User: The target is a core-binding (CB) domain-containing protein from Rhodospirillales: MLKNFENWLLEQNYSASTSADYSGRIERLCRNEQFTLSHLVENITSILPQYETTGEKSSYGKRSHTSVRQALRHFKMFLASEKLA

The starting binder is a nanobody: QVQLVESGGGLVQAGDSLRVSCAGSGFTSSPSAMGWFRQAPGKEREFVASILFVGFTFYADSVRGRFTISRDNAESMMYLQMNSLKPEDTAVYYCAARTRFSDGSRREENYDYWGQGTQVTVSS

A model of the two together, with the target as the first chain:
């Protein structure tokens, strides 16, 4: 799953380092918040707002790294990428 | 027209296995989620299992470890392999699908398209 996300980011013209960094931030978020990747996927539209600047978890990661918001926004875009007729 | 058609139901003995199938047609894009629900006589319809387009699966506690959901996105098929069947599994089994991007996969409101159901009867 996260490898597919990383590959999708490469297809969106992100660098390999940025793509790996976003993928790694999702993996660490799941570990640190003690939820599974499947839980995040099933609940992405309710989870993401918690980490936005106005969300109850907006302070997550401020001390050690910058942008779980960006990684989550892109992960949501990846999950939402559907073929439309 | 989106259509979902279940098949593979029948009468079996307790302890037997059975595989039910759901054939989808008329989708303009693959469903983001598909699921199985069941309704026993006199009871409300309850969640059994679901599978997301990206492959994650979810199960009701009563079937975990005995039932396996799978899907073939290319063929628009979904399957439920039911092992170690019990009389309590007797129900009409419905397949369901959702094409919109949304949270959740375990409630009836998560799905827009429904089949007519297939009867599974497990005798003791």
């Amino acid at each position: 799953m996260l490898k597919n996300f990383e590959n999708w980011l490469l297809e969106q013209n992100y660098s390999a380092s940025t793509s790996a960094d976003y993928s790694g931030r999702i993996e660490r978020l799941c570990r640190n918040e003690q939820f599974t990747l499947s839980h995040l996927v099933e609940n992405i539209t309710s989870i993401l707002p918690q980490y936005e600047t106005t969300g109850e978890k907006s302070s997550y990661g401020k001390r050690s790294h910058t942008s779980v918001r960006q990684a989550l926004r892109h992960f949501k875009m990846f999950l939402a990428s559907e073929k439309l007729a | 027209q989106v259509q979902l058609v279940e098949s593979g139901g029948g009468l079996v003995q307790a302890g037997d296995s059975l595989r039910v199938s759901c054939a989808g047609s008329g989708f303009t894009s693959s469903p983001s989620a598909m699921g199985w629900f069941r309704q026993a006589p006199g009871k409300e319809r309850e969640f059994v299992a679901s599978i997301l387009f990206v492959g994650f699966t979810f199960y009701a506690d009563s079937v975990r470890g005995r039932f396996t959901i799978s899907r073939d996105n290319a063929e628009s098929m979904m399957y439920l392999q039911m092992n170690s069947l019990k009389p309590e599994d007797t129900a009409v089994y419905y397949c369901a699908a959702r094409t919109r991007f949304s949270d959740g996969s375990r409630r009836e409101e998560n799905y827009d398209y429904w089949g007519q159901g297939t009867q599974v009867t497990v005798s003791s």

Where do they meet?

Reply: At a mostly helical site. In the binder's CDR2, Val54 touches target Met1, Phe56 lies against target Met1, Leu37, Ser38 and Val41, and Phe58 sits alongside. In CDR3, Phe101 reaches between target Ile44 and Leu79, while Asp103 through Arg106 make polar contacts along target Glu42 to Ser46.

All structures and binding outcomes here are computed predictions, not measurements. Numbering is sequential along each chain, without an antibody scheme.

User: Does p.Phe101Arg make the binder stickier?

Reply: No, it is predicted to be far less sticky. Phe101 rests against target Ile44, Thr45, Lys76, Leu79 and Ala80, whereas arginine yields no reliable bound arrangement. A positive charge probably suits this largely nonpolar patch poorly.

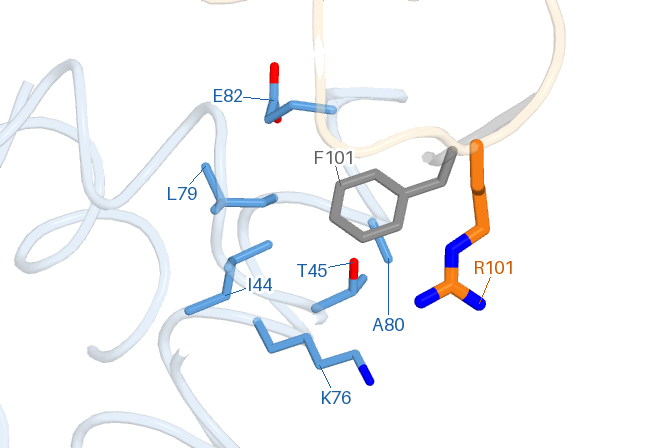
The p.Phe101Arg site, with the old side chain gray, the new one orange, and target Ile44, Thr45, Lys76, Leu79, Ala80 and Glu82 blue. Throughout, dashed lines are the polar contacts of just the one model drawn; only those that persist from model to model count as bonds in the text.

User: Would the p.Phe58Leu variant bind better or worse than the starting design?

Reply: Far worse, by prediction. The ring covers target Ser38 and Glu42, and with leucine the binder's placement becomes uncertain. A smaller, branched side chain may be unable to replace that flat surface.

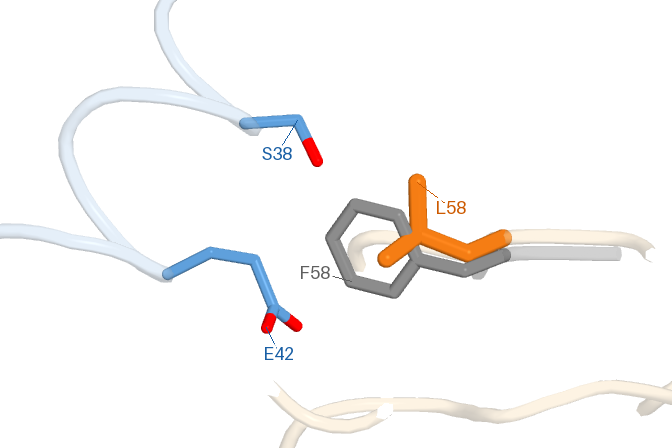
The p.Phe58Leu site beside target Ser38 and Glu42.

User: Explain what p.Thr28Gln does to binding.

Reply: It enhances predicted binding, and this variant becomes the working design. Neither threonine nor glutamine at this CDR1 position touches the target consistently. Binder Leu52 gains contact with target Glu42, but the contacts offer no direct explanation.

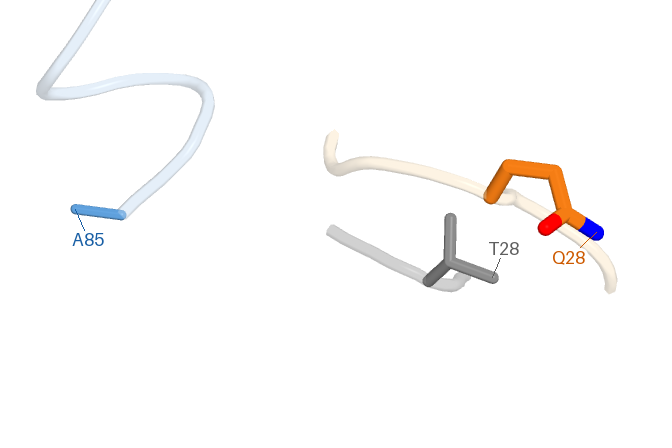
The p.Thr28Gln site with target Ala85.

User: Does adding p.Asp103Asn make it stickier?

Reply: No, it is modelled as much less sticky. Asp103 hydrogen-bonds to the backbone of target Ile44, Thr45 and Ser46, and to the latter two side chains. Asparagine gives no convincing complex despite its similar size. This cluster of donors likely needs a charged carboxylate, with both oxygens accepting hydrogen bonds.

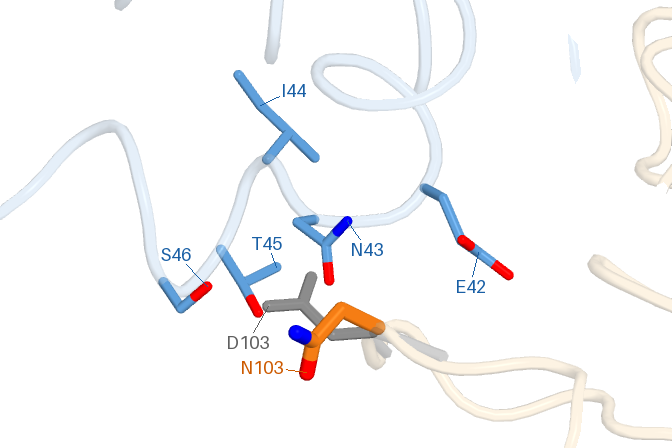
The p.Asp103Asn variant laid onto the earlier pose, with target Glu42 through Ser46.

User: Would p.Leu52Tyr bind better or worse than the working design?

Reply: Better, the predictions say, so it is carried forward. In CDR2, leucine touches only target Glu42, while tyrosine lies against Val41 and Glu42 and hydrogen-bonds to the glutamate. Its length and hydroxyl plausibly suit this partly polar spot.

Other contacts shift too. Binder Val54 trades target Met1 for Phe78 and Leu79, binder Phe56 gains target Phe75, and binder Ser29 and Ser32 release target Lys83.

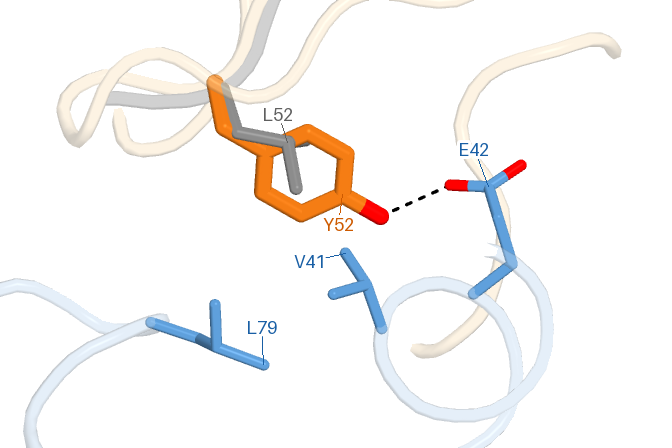
The p.Leu52Tyr site, with the old binder laid onto the new pose beside target Val41, Glu42 and Leu79.

User: What does p.Asp103Lys do to binding?

Reply: It severely impairs predicted binding. Aspartate's hydrogen bonds to target Ile44 through Ser46 give way to an uncertain fit. Lysine is long, positive and itself a donor, which supports the idea that this site needs a compact acceptor.

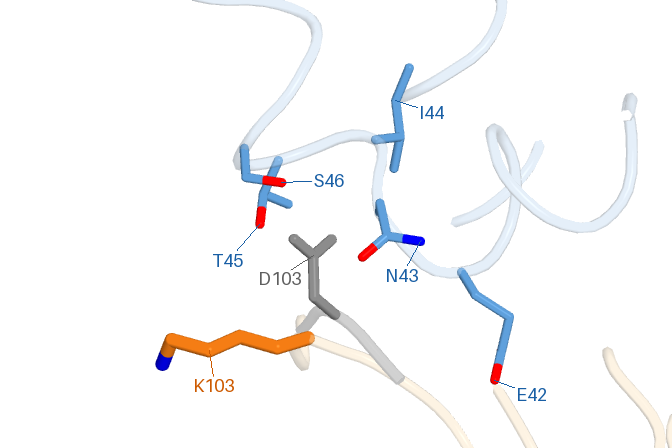
The p.Asp103Lys variant placed on the earlier pose, with target Glu42 through Ser46.

User: Is the binder stickier with p.Val54Pro?

Reply: No, it is expected to be far less sticky. Valine nestles against target Phe78 and Leu79, but the proline variant cannot be placed reliably. Proline is also nonpolar, so the trouble may be its constrained backbone distorting CDR2.

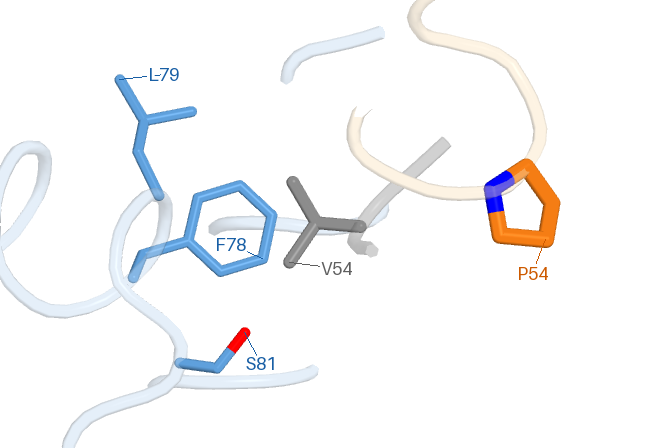
The p.Val54Pro variant laid onto the earlier pose, with target Phe78, Leu79 and Ser81.

User: Would p.Phe56Ala bind better or worse?

Reply: Much worse than the working design, as computed. Phe56 now fills a hydrophobic patch formed by target Leu37, Val41, Phe75 and Leu79. Alanine only grazes target Met1 and Val41, probably leaving the patch unfilled, although binder Val54 regains target Met1.

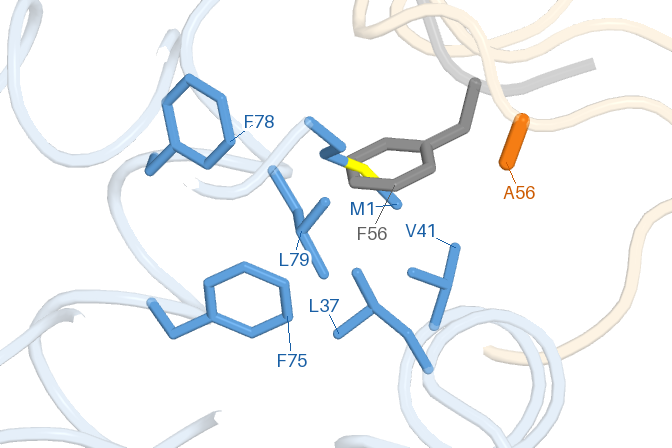
The p.Phe56Ala site among target Met1, Leu37, Val41, Phe75, Phe78 and Leu79.

User: Explain the effect of p.Tyr52Phe.

Reply: It impairs modelled binding. Phenylalanine keeps contact with target Val41 but loses both the packing and the hydrogen bond with Glu42, which binder Arg106 now leans against. Only the hydroxyl is removed, suggesting that its hydrogen bond contributes to tyrosine's advantage.

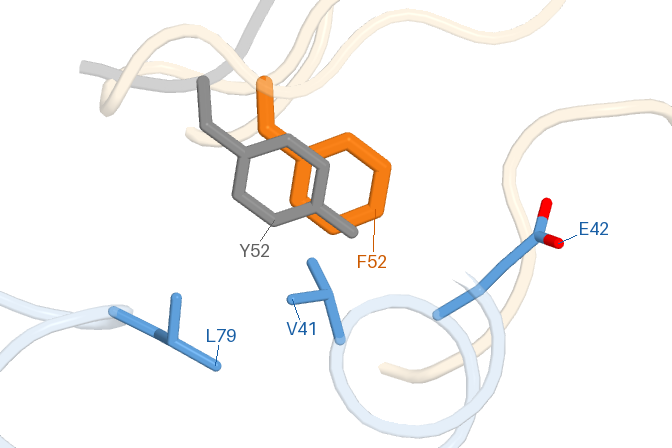
The p.Tyr52Phe site with target Val41, Glu42 and Leu79.

User: Does p.Phe56Met make the binder stickier?

Reply: No, less sticky in the predictions. Methionine retains target Leu37 and Val41 but exchanges Phe75 and Leu79 for Met1 and Ser38. Binder Val54 also picks up target Met1. A flexible hydrophobic chain seems only a partial substitute for the ring.

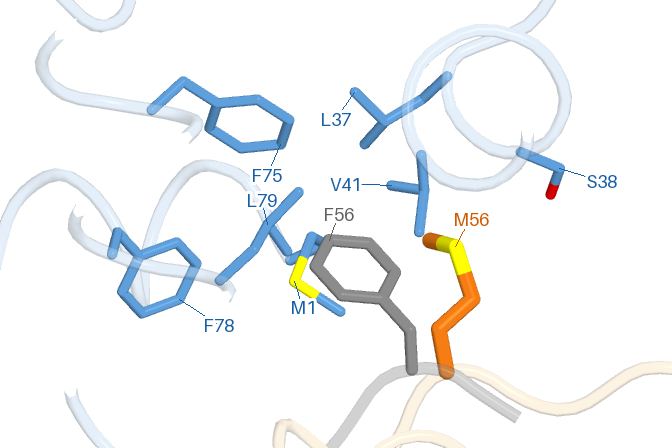
The p.Phe56Met site among target Met1, Leu37, Ser38, Val41, Phe75, Phe78 and Leu79.

User: Would the p.Arg106Pro variant bind better or worse?

Reply: It is predicted to bind far worse, with no dependable complex. Arg106 forms a salt bridge with target Glu42 in the starting design but only brushes it in the working design, so lost contact hardly explains this. Proline may instead distort the adjoining stretch of CDR3.

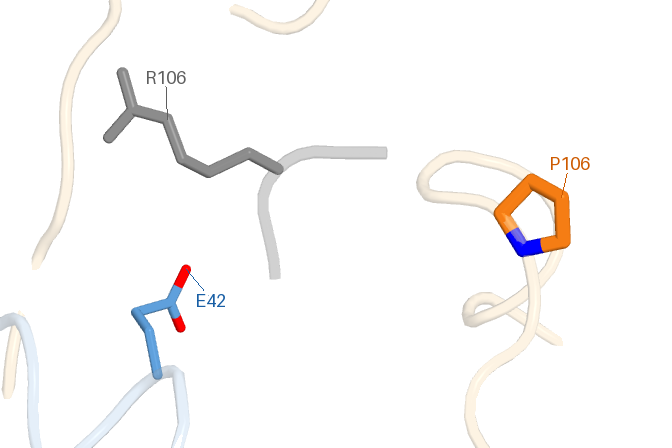
The p.Arg106Pro variant placed on the earlier pose, near target Glu42.

User: How does p.Ser105Arg affect binding?

Reply: It greatly weakens computed binding. Serine hydrogen-bonds to target Glu42 through both backbone and side chain, while arginine leaves the binding geometry unresolved. Despite its complementary charge, it is probably too bulky for such a close approach.

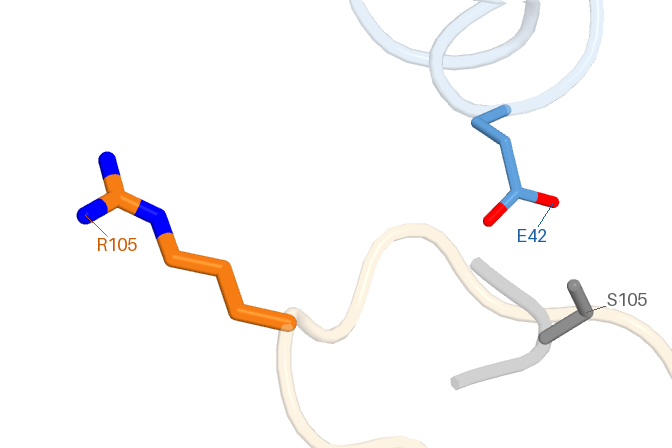
The p.Ser105Arg variant laid onto the earlier pose, beside target Glu42.

User: Does p.Phe56Asn give a stickier binder?

Reply: No, a far less sticky one is predicted. Where phenylalanine meets target Leu37, Val41, Phe75 and Leu79, asparagine offers a small polar amide, and no trustworthy fit emerges. This patch appears to need nonpolar bulk.

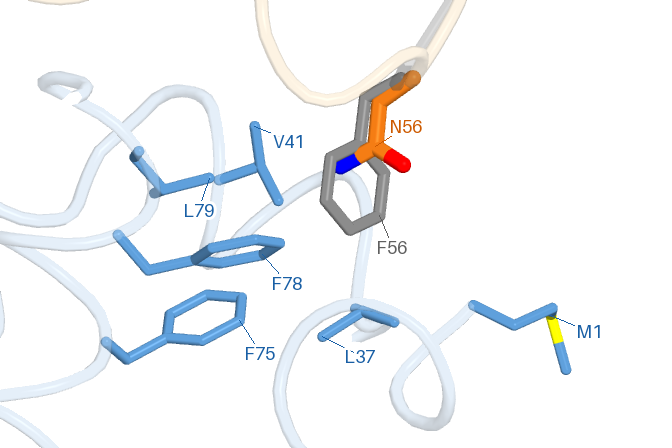
The p.Phe56Asn variant on the earlier pose, with target Met1, Leu37, Val41, Phe75, Phe78 and Leu79.

User: Would p.Thr99Val bind better or worse than the working design?

Reply: Better, as modelled, and the mutation joins the working design. Neither residue at this CDR3 position keeps contact with the target, so the interface does not explain the gain. Replacing a hydroxyl with a methyl might help the loop's own packing.

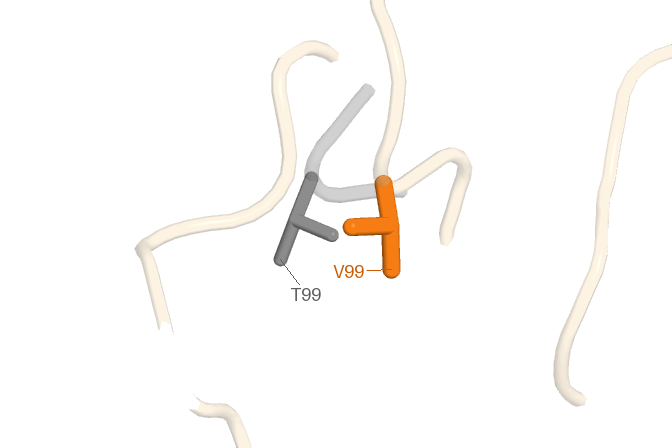
The p.Thr99Val site, with no target residue close enough to draw.

User: Explain what the reversion p.Tyr52Leu does.

Reply: It sharply impairs predicted binding. Leucine merely skims target Val41 and Glu42, without tyrosine's hydrogen bond. Binder Val54 loses target Phe78 and Leu79, and binder Phe56 loses target Phe75, while binder Ser29, Ser30 and Ser32 engage target Lys83. This largely reverses the earlier shift, suggesting that tyrosine helps seat CDR2 on the hydrophobic patch.

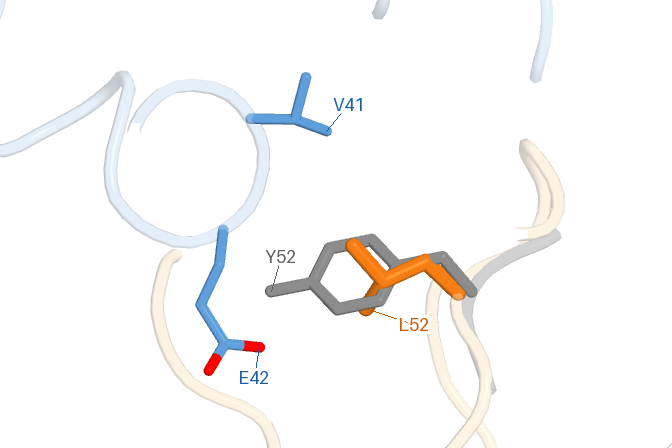
The p.Tyr52Leu site, with the old binder laid onto the new pose beside target Val41 and Glu42.

User: Does p.Ser105Phe make it stickier?

Reply: No, it is computed to be much less sticky. The ring rests on target Glu42, but serine's hydrogen bonds disappear, and binder Tyr52 and Phe58 lose their hold on that glutamate. Binder Ser32 gains target Ala80. As with arginine, bulk here seems to disrupt a closely fitted polar network.

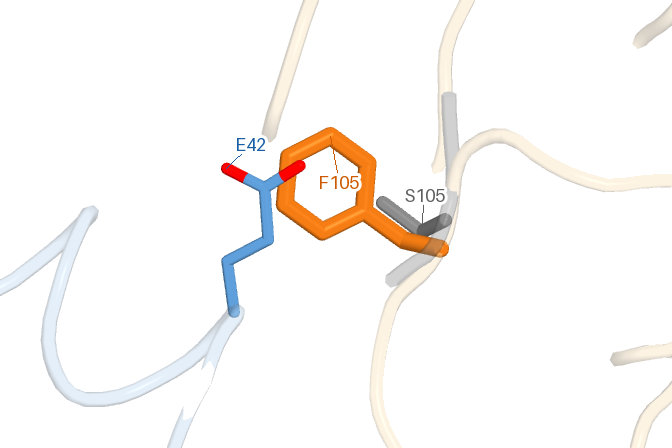
The p.Ser105Phe site beside target Glu42.

User: Which design is best overall, and what does this target want?

Reply: The best carries p.Thr28Gln + p.Leu52Tyr + p.Thr99Val. It is predicted to bind far better than the start, with a confidently modelled interface.

Its sequence is: QVQLVESGGGLVQAGDSLRVSCAGSGFQSSPSAMGWFRQAPGKEREFVASIYFVGFTFYADSVRGRFTISRDNAESMMYLQMNSLKPEDTAVYYCAARVRFSDGSRREENYDYWGQGTQVTVSS

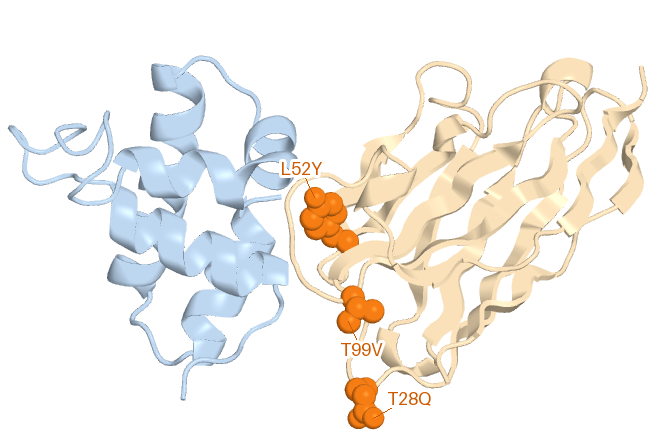
The whole final complex, with the target pale blue, the binder pale orange, and the side chains changed by p.Thr28Gln + p.Leu52Tyr + p.Thr99Val as orange spheres.

The predictions favor nonpolar cover for the target's hydrophobic surface: binder Phe56 on target Leu37, Val41, Phe75 and Leu79, binder Val54 on target Phe78 and Leu79, and binder Phe101 on target Ile44, Leu79 and Ala80.

Around target Glu42, they favor the binder's Phe58 ring, a hydroxyl-bearing ring at Tyr52 and a small hydrogen-bonding Ser105, alongside a backbone hydrogen bond from Gly104. Binder Asp103 supplies the carboxylate that target Ile44 through Ser46 appear to need. Binder Gln28 and Val99 are also favored, though neither makes steady contact.

On the binder, the predictions argue against shrinking the interface rings, putting arginine at 101, neutralizing or reversing the charge at 103, adding bulk at 105, and placing proline at 54 or 106.